The residue that stands out at this site is an arginine on a strand near the start of the target, because the starting antibody places an arginine of its own close to it. Around it lie a greasy patch, several acids and an exposed loop. The target is a DUF2218 domain-containing protein from Actinomycetes, and the binder is an antibody Fv with a heavy and a light chain.

Target sequence: MTQQSFRQTANVTIDRPARYGKQLASHIGHKVTVDTVDNGWIAHIAGGLGSITPQASTLDLVAEGVDDASLERIKDVLERHLRKFAGELDIKVDWS

Starting antibody: VH: EVQLLESGGRLVQPGGSLTLSCAASGFTLRLAAMSWLRQAPGKGLEWVSGIIDILRKTYYAASVKGRFTISRDNSKNTLYLQMNSLTADDTAVYYCAKVSGSEYPPGRFDYWGQGTLVTVSS VL: DIQMTQSPSTLSASVGDRVNITCRASQSVSDLLAWYQQKPGKAPKFLMYKTSTLATGVPSRFSGSGSGTEFTLTISSLQPDDFATYYCQHGVITGPTFGQGTKVEIK

Co-folded model of the target and the binder:
């Protein structure tokens, strides 16, 4: 297990996952390249990737870095911006 | 620098199977979207299959779906294409290609291997 | 499914000529159209993306234009190195579509 990729996921329970996912991708896309894929977006952050995938009741986030610092930067970008758009909602972003 | 090297192309009989390999260097394979493309003799380019590792998703052209399987071994930095139930229509030079990353718009193939020839003939 | 049709299929030209190659989409598409150059026995070379943006190291005699359903690759003054087959490509990474190619050959 020590060949651990620098990858973590968070399945964020949120109302209207598709809307918040699109808003998150759009905002991040002002600063970095964001790819549109079948069901979501892939952002190019800190030399790695962040994916944003709306599901029925969750917004699924994946962070995959080139190293630990890159991974933590990607997580921070995704989480910070999602909390900004969720406003007063008390969302839980639990990375695993 | 980015380099891609395909191998494994050879002559096979119709109905046969073959696995192609693509050795990658100069970039981290698990962070790239990768594709196989092909070109039949005297014909144009055709996209065959793609893999986006962060999404854990693979994609196939209709002409090969159910017969071909794309995969990767990130510890060897190597991409594979398993081809089954081959027919004469699968005769082509097969290329692996890296999908453009942060420097170019997505969905473009900025690096290509030299190609490997697959011939399906009885 | 978007089909890309190139014209002409073959074009004969002399060094110094202005060359235009057209790529037509079966439906209106975004400006995410790319061009590739391929010489016999070689892999395709990435030439241009986003309709008009040159890839690194591509000479300025190459230019691109277009929108909607019709896109054009122009070589302002054909050089010996430019005799090749050119392909347009549109699509996303999960389903790209190529034109059938335009061969530019010496007159």
């Amino acid at each position: 297990m020590t060949q651990q990729s620098f990858r973590q996921t968070a399945n964020v329970t949120i109302d209207r996952p598709a809307r918040y996912g699109k808003q998150l991708a759009s905002h991040i896309g002002h600063k970095v390249t964001v790819d549109t894929v079948d069901n979501g977006w892939i952002a190019h952050i800190a030399g790695g990737l962040g994916s944003i995938t709306p599901q029925a009741s969750t917004l699924d986030l994946v962070a995959e870095g080139v190293d630990d610092a890159s991974l933590e930067r990607i997580k921070d970008v995704l989480e910070r911006h999602l909390r900004k758009f969720a406003g007063e909602l008390d969302i839980k972003v639990d990375w695993s | 620098e980015v380099q891609l090297l395909e191998s494994g192309g050879r002559l096979v009989q119709p109905g046969g199977s073959l696995t192609l390999s693509c050795a990658a260097s100069g970039f981290t394979l698990r962070l790239a979207a990768m594709s196989w493309l092909r070109q039949a003799p005297g014909k144009g380019l055709e996209w065959v299959s793609g893999i986006i590792d962060i999404l854990r998703k693979t994609y196939y052209a209709a002409s090969v779906k159910g017969r071909f399987t794309i995969s990767r071994d990130n510890s060897k930095n190597t991409l594979y294409l398993q081809m089954n139930s081959l027919t004469a229509d699968d005769t082509a030079v097969y290329y692996c290609a890296k999908v453009s990353g942060s420097e170019y718009p997505p969905g473009r193939f900025d690096y290509w291997g030299q190609g490997t020839l697959v011939t399906v003939s009885s | 499914d978007i089909q890309m049709t190139q014209s002409p299929s073959t074009l004969s030209a002399s060094v110094g000529d202005r060359v235009n190659i057209t790529c037509r989409a079966s439906q209106s598409v975004s400006d995410l159209l790319a061009w590739y150059q391929q010489k016999p026995g070689k892999a395709p070379k990435f030439l241009m993306y986003k309709t008009s943006t040159l890839a690194t190291g591509v000479p300025s005699r190459f230019s691109g234009s277009g929108s909607g359903t019709e896109f054009t690759l122009t070589i302002s003054s054909l050089q010996p190195d430019d005799f090749a087959t050119y392909y347009c490509q549109h699509g996303v990474i999960t389903g790209p579509t190529f034109g059938q190619g335009t061969k530019v050959e010496i007159k």

Numbers run sequentially along each chain as shown. The structures and the outcomes were all computed from predicted interfaces, and nothing here has been measured.

That arginine is target R7. In the starting model, heavy I54 (CDR-H2) hydrogen-bonded to it through its backbone and pressed its side chain into target I42, L49, G50, S51 and V62. Next to it, heavy L55 covered V37 and I42, and heavy R56 lay against R7 despite the matching charge. From CDR-H1, heavy R30 formed a salt bridge with E64, while heavy L31 covered L49, E64 and V66. Heavy D53 sat near E64, another pair of like charges, and heavy P106 (CDR-H3) rested on D35. Below, "the parent" is the best design so far, and each step was built on it.

### Step 1: light I93G + T94S

Both edits fell in CDR-L3. In the parent, light I93 had no lasting contact with the target, and light T94 only grazed D38. The edits removed one side chain entirely and trimmed the other by a methyl group.

The result was a large predicted loss, so the parent stayed. The model could no longer place the antibody with confidence. Glycine makes a loop more flexible, which may have contributed, but the old contacts were too weak to explain a drop of this size.

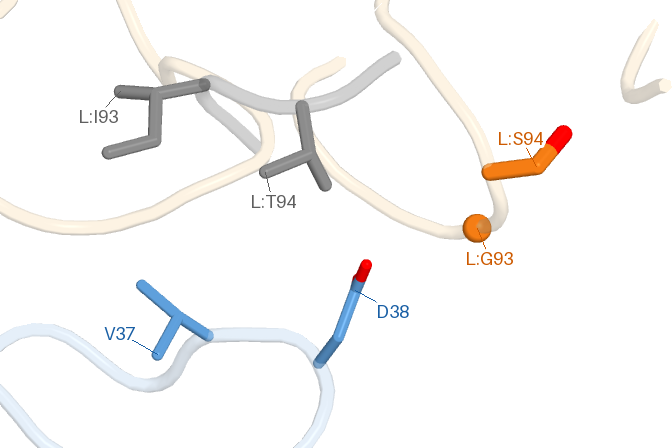
Close-up of light I93G and T94S near target V37 and D38, with old side chains gray, new ones orange and target residues blue. Here and below, any dashes link polar atoms that lie close in one sampled model; the text goes by what most predictions agree on, which may be fewer bonds.

### Step 2: heavy R56V + P106S

Heavy R56, in CDR-H2, packed against target R7 with its like charge close by. Heavy P106, in CDR-H3, packed on D35. The first edit took away a positive charge, and the second replaced a rigid proline with a small polar residue.

This pair was predicted to destabilize the complex severely, and the parent was kept. No reliable pose remained, so there were no new contacts to read. Removing the like charge beside R7 brought no visible relief, and the paired edits can't show which one did the harm.

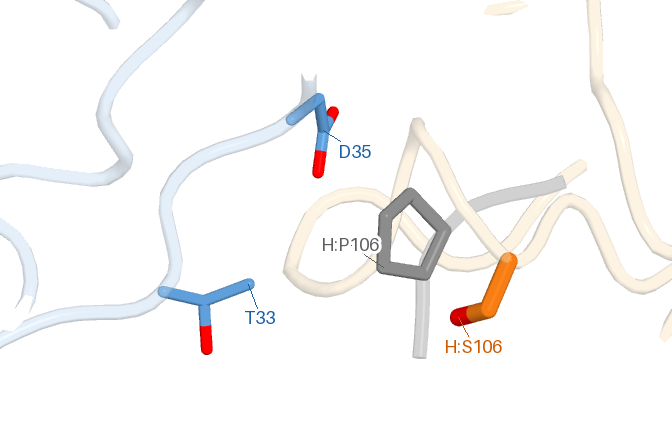
Close-up of heavy P106S near target T33 and D35.

### Step 3: heavy D110N

Heavy D110 sat late in CDR-H3 without a steady contact to the target. The edit swapped its negative charge for a neutral amide of nearly the same size.

It brought a predicted gain, and D110N was carried forward into a new parent. N110 didn't touch the target either. Elsewhere, heavy I54 now also packed on E64, while heavy P106 lost its contact with D35. These small shifts don't clearly explain the gain.

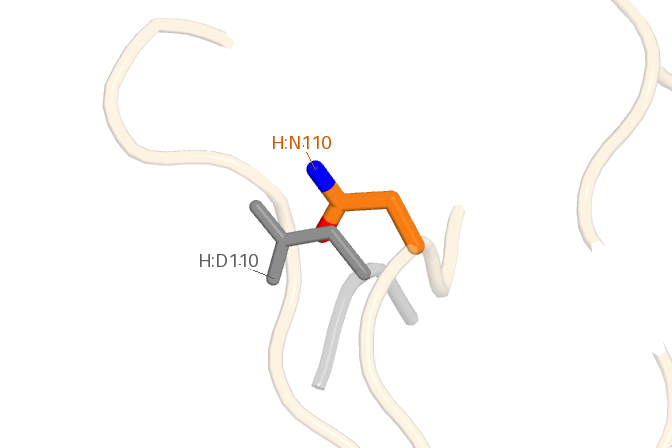
Close-up of heavy D110N, with no target residue close enough to be drawn.

### Step 4: heavy P106N + light I93L

In the new parent, heavy P106 had no steady partner, and light I93 only brushed T36 and V37. One edit gave CDR-H3 a side chain able to hydrogen-bond. The other kept CDR-L3 greasy but changed its shape.

Together they were predicted to stabilize the complex, and both became part of the parent. N106 hydrogen-bonded to D35 through its backbone and to the backbone of T36 through its side chain, while light L93 packed on V37. Heavy S102 gained a backbone hydrogen bond to T33 and packing on H44, and light T94 gained a hydrogen bond to D38. The likely reason is better use of both polar and greasy partners, though the two edits were never separated.

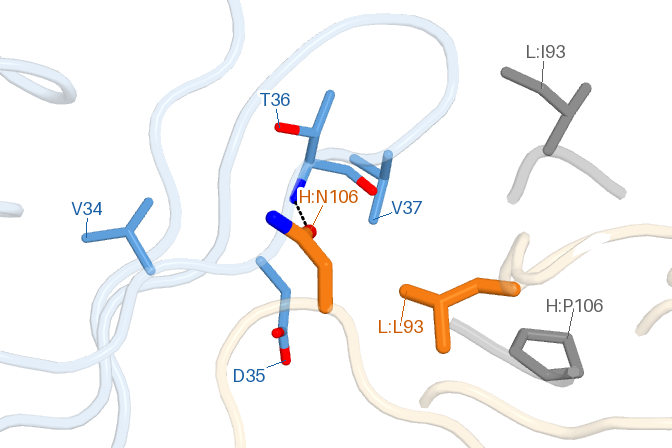
Close-up of heavy P106N and light I93L near target V34, D35, T36 and V37.

### Step 5: heavy T58N

Heavy T58, at the far end of CDR-H2, had no steady contact with the target. The edit exchanged one polar, uncharged residue for a slightly larger one.

The computed outcome was essentially unchanged, and the parent stayed as it was. N58 made no steady contact either, which fits a position that probably sits outside the working interface.

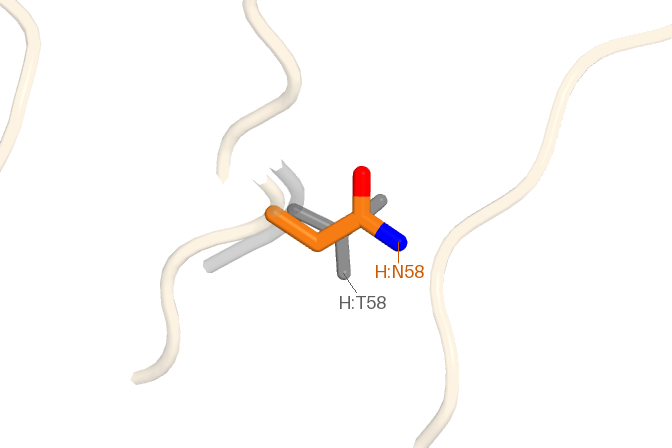
Close-up of heavy T58N, with no target residue close enough to be drawn.

### Step 6: heavy P105I + light T94L

Heavy P105 packed on T33 from CDR-H3. Light T94 both packed on D38 and hydrogen-bonded to it. Each edit brought in a larger greasy side chain.

The pair gave a predicted loss, plain but not among the largest, and the parent was retained. I105 moved its packing to T36, and L94 hardly reached D38. Heavy G101 gained a backbone hydrogen bond to H44, and heavy Y104 packed on D35 and I42, but heavy N106 lost both its hydrogen bonds and heavy S102 lost H44. Part of the cost may be that leucine's side chain cannot hydrogen-bond to D38 as threonine's did.

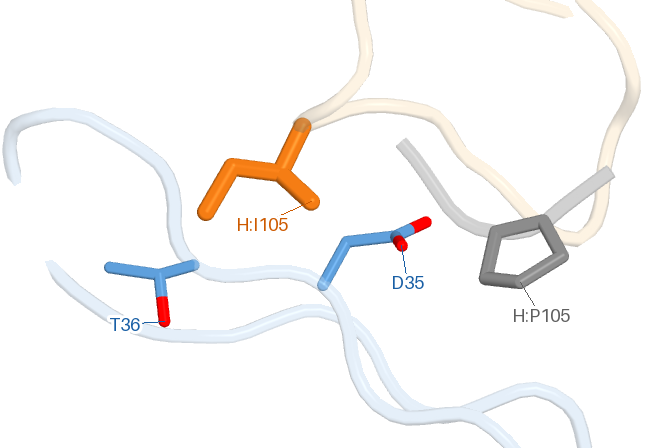
Close-up of heavy P105I near target D35 and T36.

### Step 7: heavy Y104Q

Heavy Y104, in the middle of CDR-H3, had no steady contact in the parent. The edit replaced its aromatic ring with a polar, uncharged chain.

A large predicted loss followed, and the parent did not change. Q104 had no steady contact either, but others disappeared: heavy L31 on V66, and the backbone hydrogen bonds from heavy S102 to T33 and from heavy N106 to D35. Why an edit that touched nothing should cost so much isn't clear from the contacts.

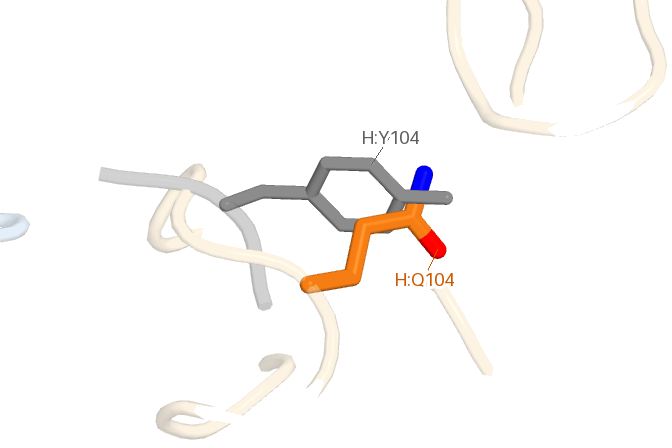
Close-up of heavy Y104Q, with no target residue close enough to be drawn.

### Step 8: heavy R56N + Y104D

Heavy R56 still packed on target R7, and heavy Y104 still had no steady partner. One edit shortened R56 and removed its charge; the other put an acid into CDR-H3.

The complex was predicted to be strongly destabilized, so neither edit was kept. The antibody no longer had a dependable position on the target. As in step 2, losing the charge beside R7 coincided with failure, but again a second edit came with it.

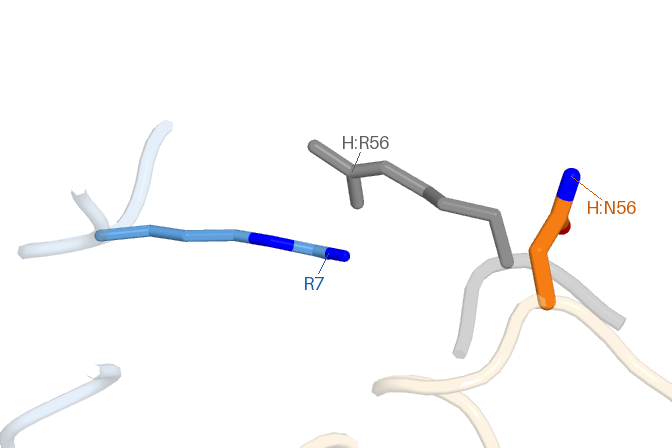
Close-up of heavy R56N near target R7.

### Step 9: heavy S102N + N106S

Both residues were in CDR-H3. Heavy S102 made a backbone hydrogen bond to T33 and packed on H44. Heavy N106 hydrogen-bonded to D35 through its backbone and to the backbone of T36 through its side chain.

This was another large predicted loss, and the parent survived. N102 only skimmed H44. S106 kept the backbone bond to D35 and added a side-chain hydrogen bond and packing there, but gave up T36. Since S106 still held D35 well, the contacts alone don't account for the size of the loss.

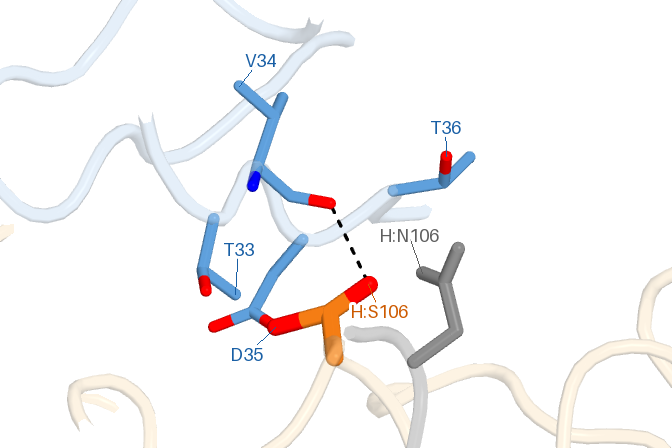
Close-up of heavy N106S near target T33, V34, D35 and T36.

### Step 10: heavy Y104D + F109T

Neither heavy Y104 nor heavy F109, both in CDR-H3, had a steady contact with the target. The edits replaced two aromatic residues with an acid and a small polar residue.

Here came a predicted gain, and both edits entered the parent. D104 just grazed T33, and T109 touched nothing steadily. Heavy S102 lost T33 and H44, and heavy N106 lost its backbone bond to D35. In return, light L32 packed on T36, light L93 formed a backbone-to-backbone hydrogen bond with T36, and light T94 packed on V37. The closer light chain probably made up for what the heavy loop lost. Y104D had failed beside R56N, which casts some suspicion on R56N, although F109T may also have made the difference.

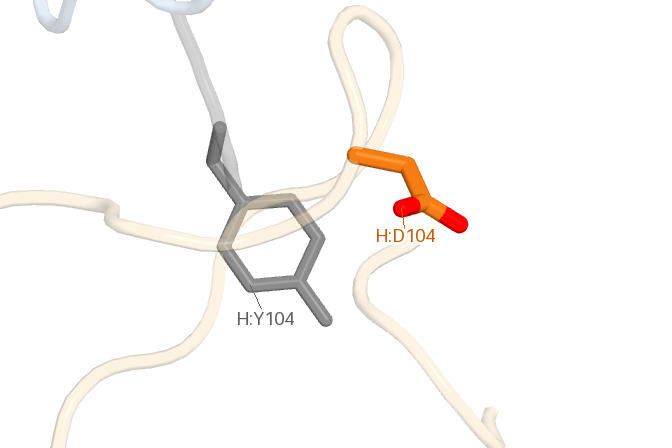
Close-up of heavy Y104D, with no target residue close enough to be drawn.

### Step 11: heavy I54K

Heavy I54 remained the greasy center of CDR-H2, packing on I42, L49, G50, S51, V62 and E64, with its backbone bonded to R7. The edit put a long, positively charged side chain there.

The predicted loss was large, and I54 stayed in the parent. No convincing pose was left. With only one edit made, the cause is easier to infer: a charge fits poorly among I42, L49 and V62, and this one also came near the positive R7.

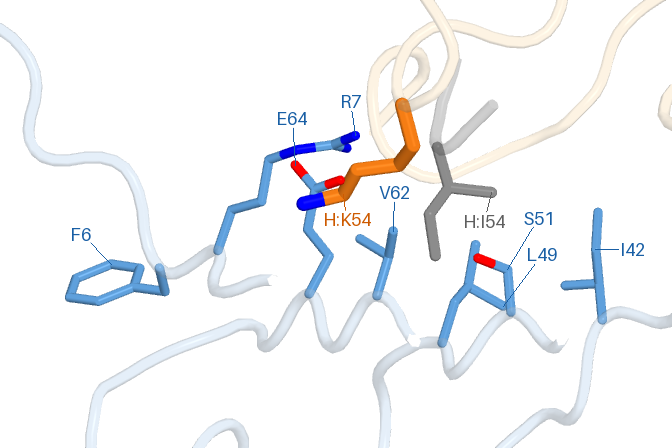
Close-up of heavy I54K near target F6, R7, I42, L49, S51, V62 and E64.

### Step 12: heavy L31V + light L93E

Heavy L31 packed on L49 and E64. Light L93 packed on D35 and V37 and shared a backbone hydrogen bond with T36. The edits shortened one greasy side chain and turned the other into an acid.

Together they were predicted to destabilize the complex badly, and the parent held. The antibody lost its defined placement. An acid facing D35 and greasy V37 is the likelier problem, but L31V was not tested alone.

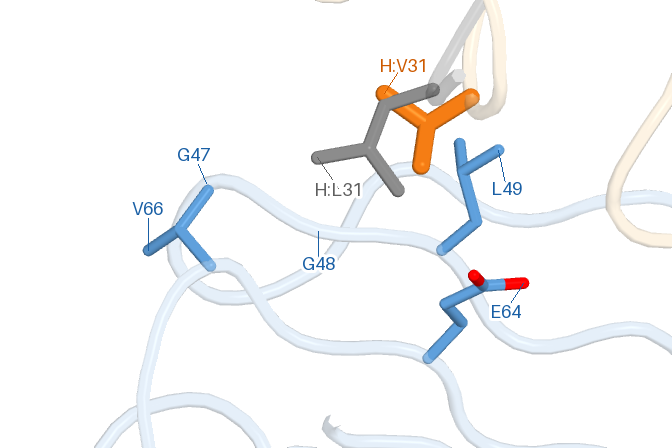
Close-up of heavy L31V near target G47, G48, L49, E64 and V66.

### Step 13: heavy L55K + R56M

Heavy L55 packed on V37 and I42, and its neighbor R56 lay against R7. The edits moved the positive charge one place along, leaving a greasy methionine at 56.

Again the predicted loss was large, and the parent was unchanged. The model found no pose it could support. A charged lysine is a poor match for V37 and I42, which may explain much of it, though the part played by R56M remains unknown.

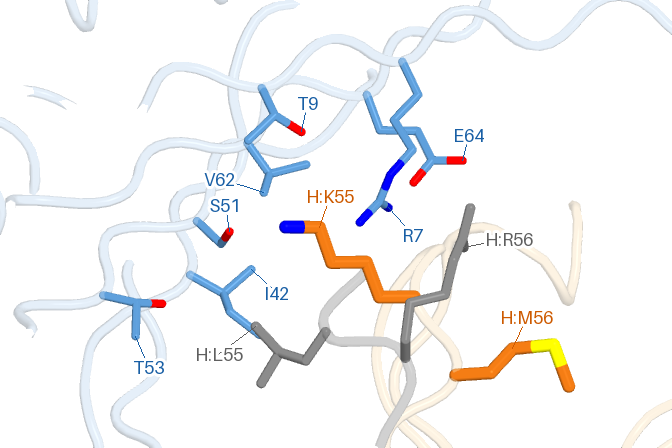
Close-up of heavy L55K and R56M near target R7, T9, I42, S51, T53, V62 and E64.

### Step 14: light L93R

Light L93 still packed on D35 and V37, with its backbone bonded to T36. This single edit tried a positive charge close to the acid D35.

A large predicted loss was the outcome, and L93 was kept. The binding pose was no longer credible. Attraction to D35 evidently wasn't enough in the model, probably because a charged side chain replaced a greasy one against V37.

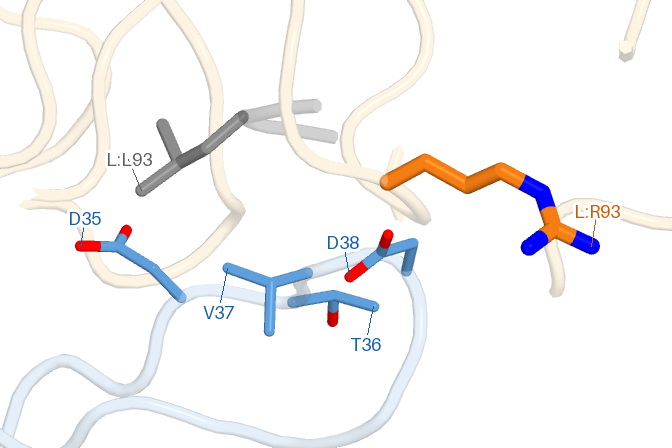
Close-up of light L93R near target D35, T36, V37 and D38.

### Step 15: heavy L31W + I54E

Heavy L31 packed on L49 and E64, and heavy I54 filled the greasy patch beside R7. The edits enlarged the first side chain and gave the second a negative charge.

The complex was predicted to be strongly destabilized, and the parent stood. No firm pose came out of the model. An acid among greasy residues and near E64 is a plausible cause, in line with I54K, while the effect of L31W can't be separated.

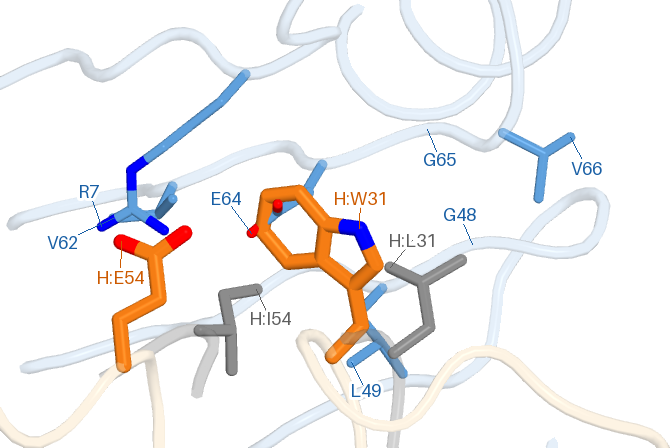
Close-up of heavy L31W and I54E near target R7, G48, L49, V62, E64, G65 and V66.

### The final design and what this target wants

The best design was the parent from step 10, carrying heavy P106N, D110N, Y104D and F109T with light I93L. Its predicted improvement over the start was large.

Final antibody: VH: EVQLLESGGRLVQPGGSLTLSCAASGFTLRLAAMSWLRQAPGKGLEWVSGIIDILRKTYYAASVKGRFTISRDNSKNTLYLQMNSLTADDTAVYYCAKVSGSEDPNGRTNYWGQGTLVTVSS VL: DIQMTQSPSTLSASVGDRVNITCRASQSVSDLLAWYQQKPGKAPKFLMYKTSTLATGVPSRFSGSGSGTEFTLTISSLQPDDFATYYCQHGVLTGPTFGQGTKVEIK

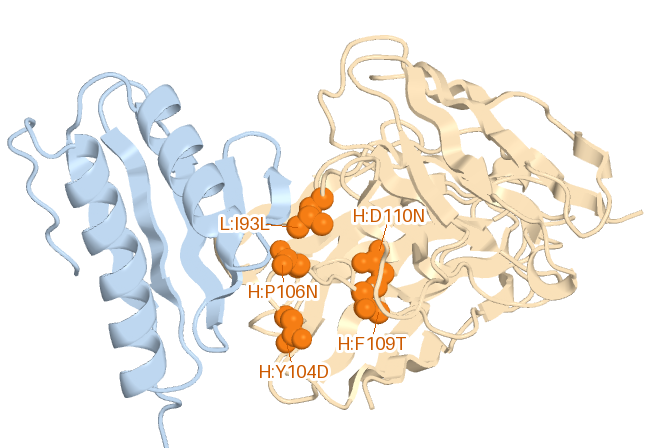
The whole final complex, with the target pale blue, the binder pale orange and the side chains that differ from the start as orange spheres.

The predictions favor a greasy center on the heavy chain. Position 54 needs an uncharged, greasy side chain against I42, L49 and V62: lysine failed alone, and glutamate failed in a pair. Leucine at 55 suits V37 and I42, and leucine at 31 suits L49, though their replacements were only tested in pairs. Keeping R56 also looks prudent. Valine, asparagine and methionine all failed there, each time alongside another edit, and the contacts don't say why.

Around that center, charges should meet their opposites. In the final model, heavy R30 pairs with E64 and heavy R108 with D35, although neither arginine was tested by an edit.

On the light chain, position 93 favors leucine against V37. Arginine failed alone, and glycine and glutamate failed in pairs. Threonine at 94 can both pack and hydrogen-bond at D38; serine and leucine there came with losses, again in pairs.

CDR-H3 calls for more caution. D110N helped alone without touching the target. P106N helped alongside I93L, but its contacts are absent from the final interface. At 104, glutamine failed alone, while aspartate failed with R56N and succeeded with F109T, so edits in this loop are best judged in combination. Above all, the predictions advise against putting charges into the greasy contacts at heavy 54 and light 93.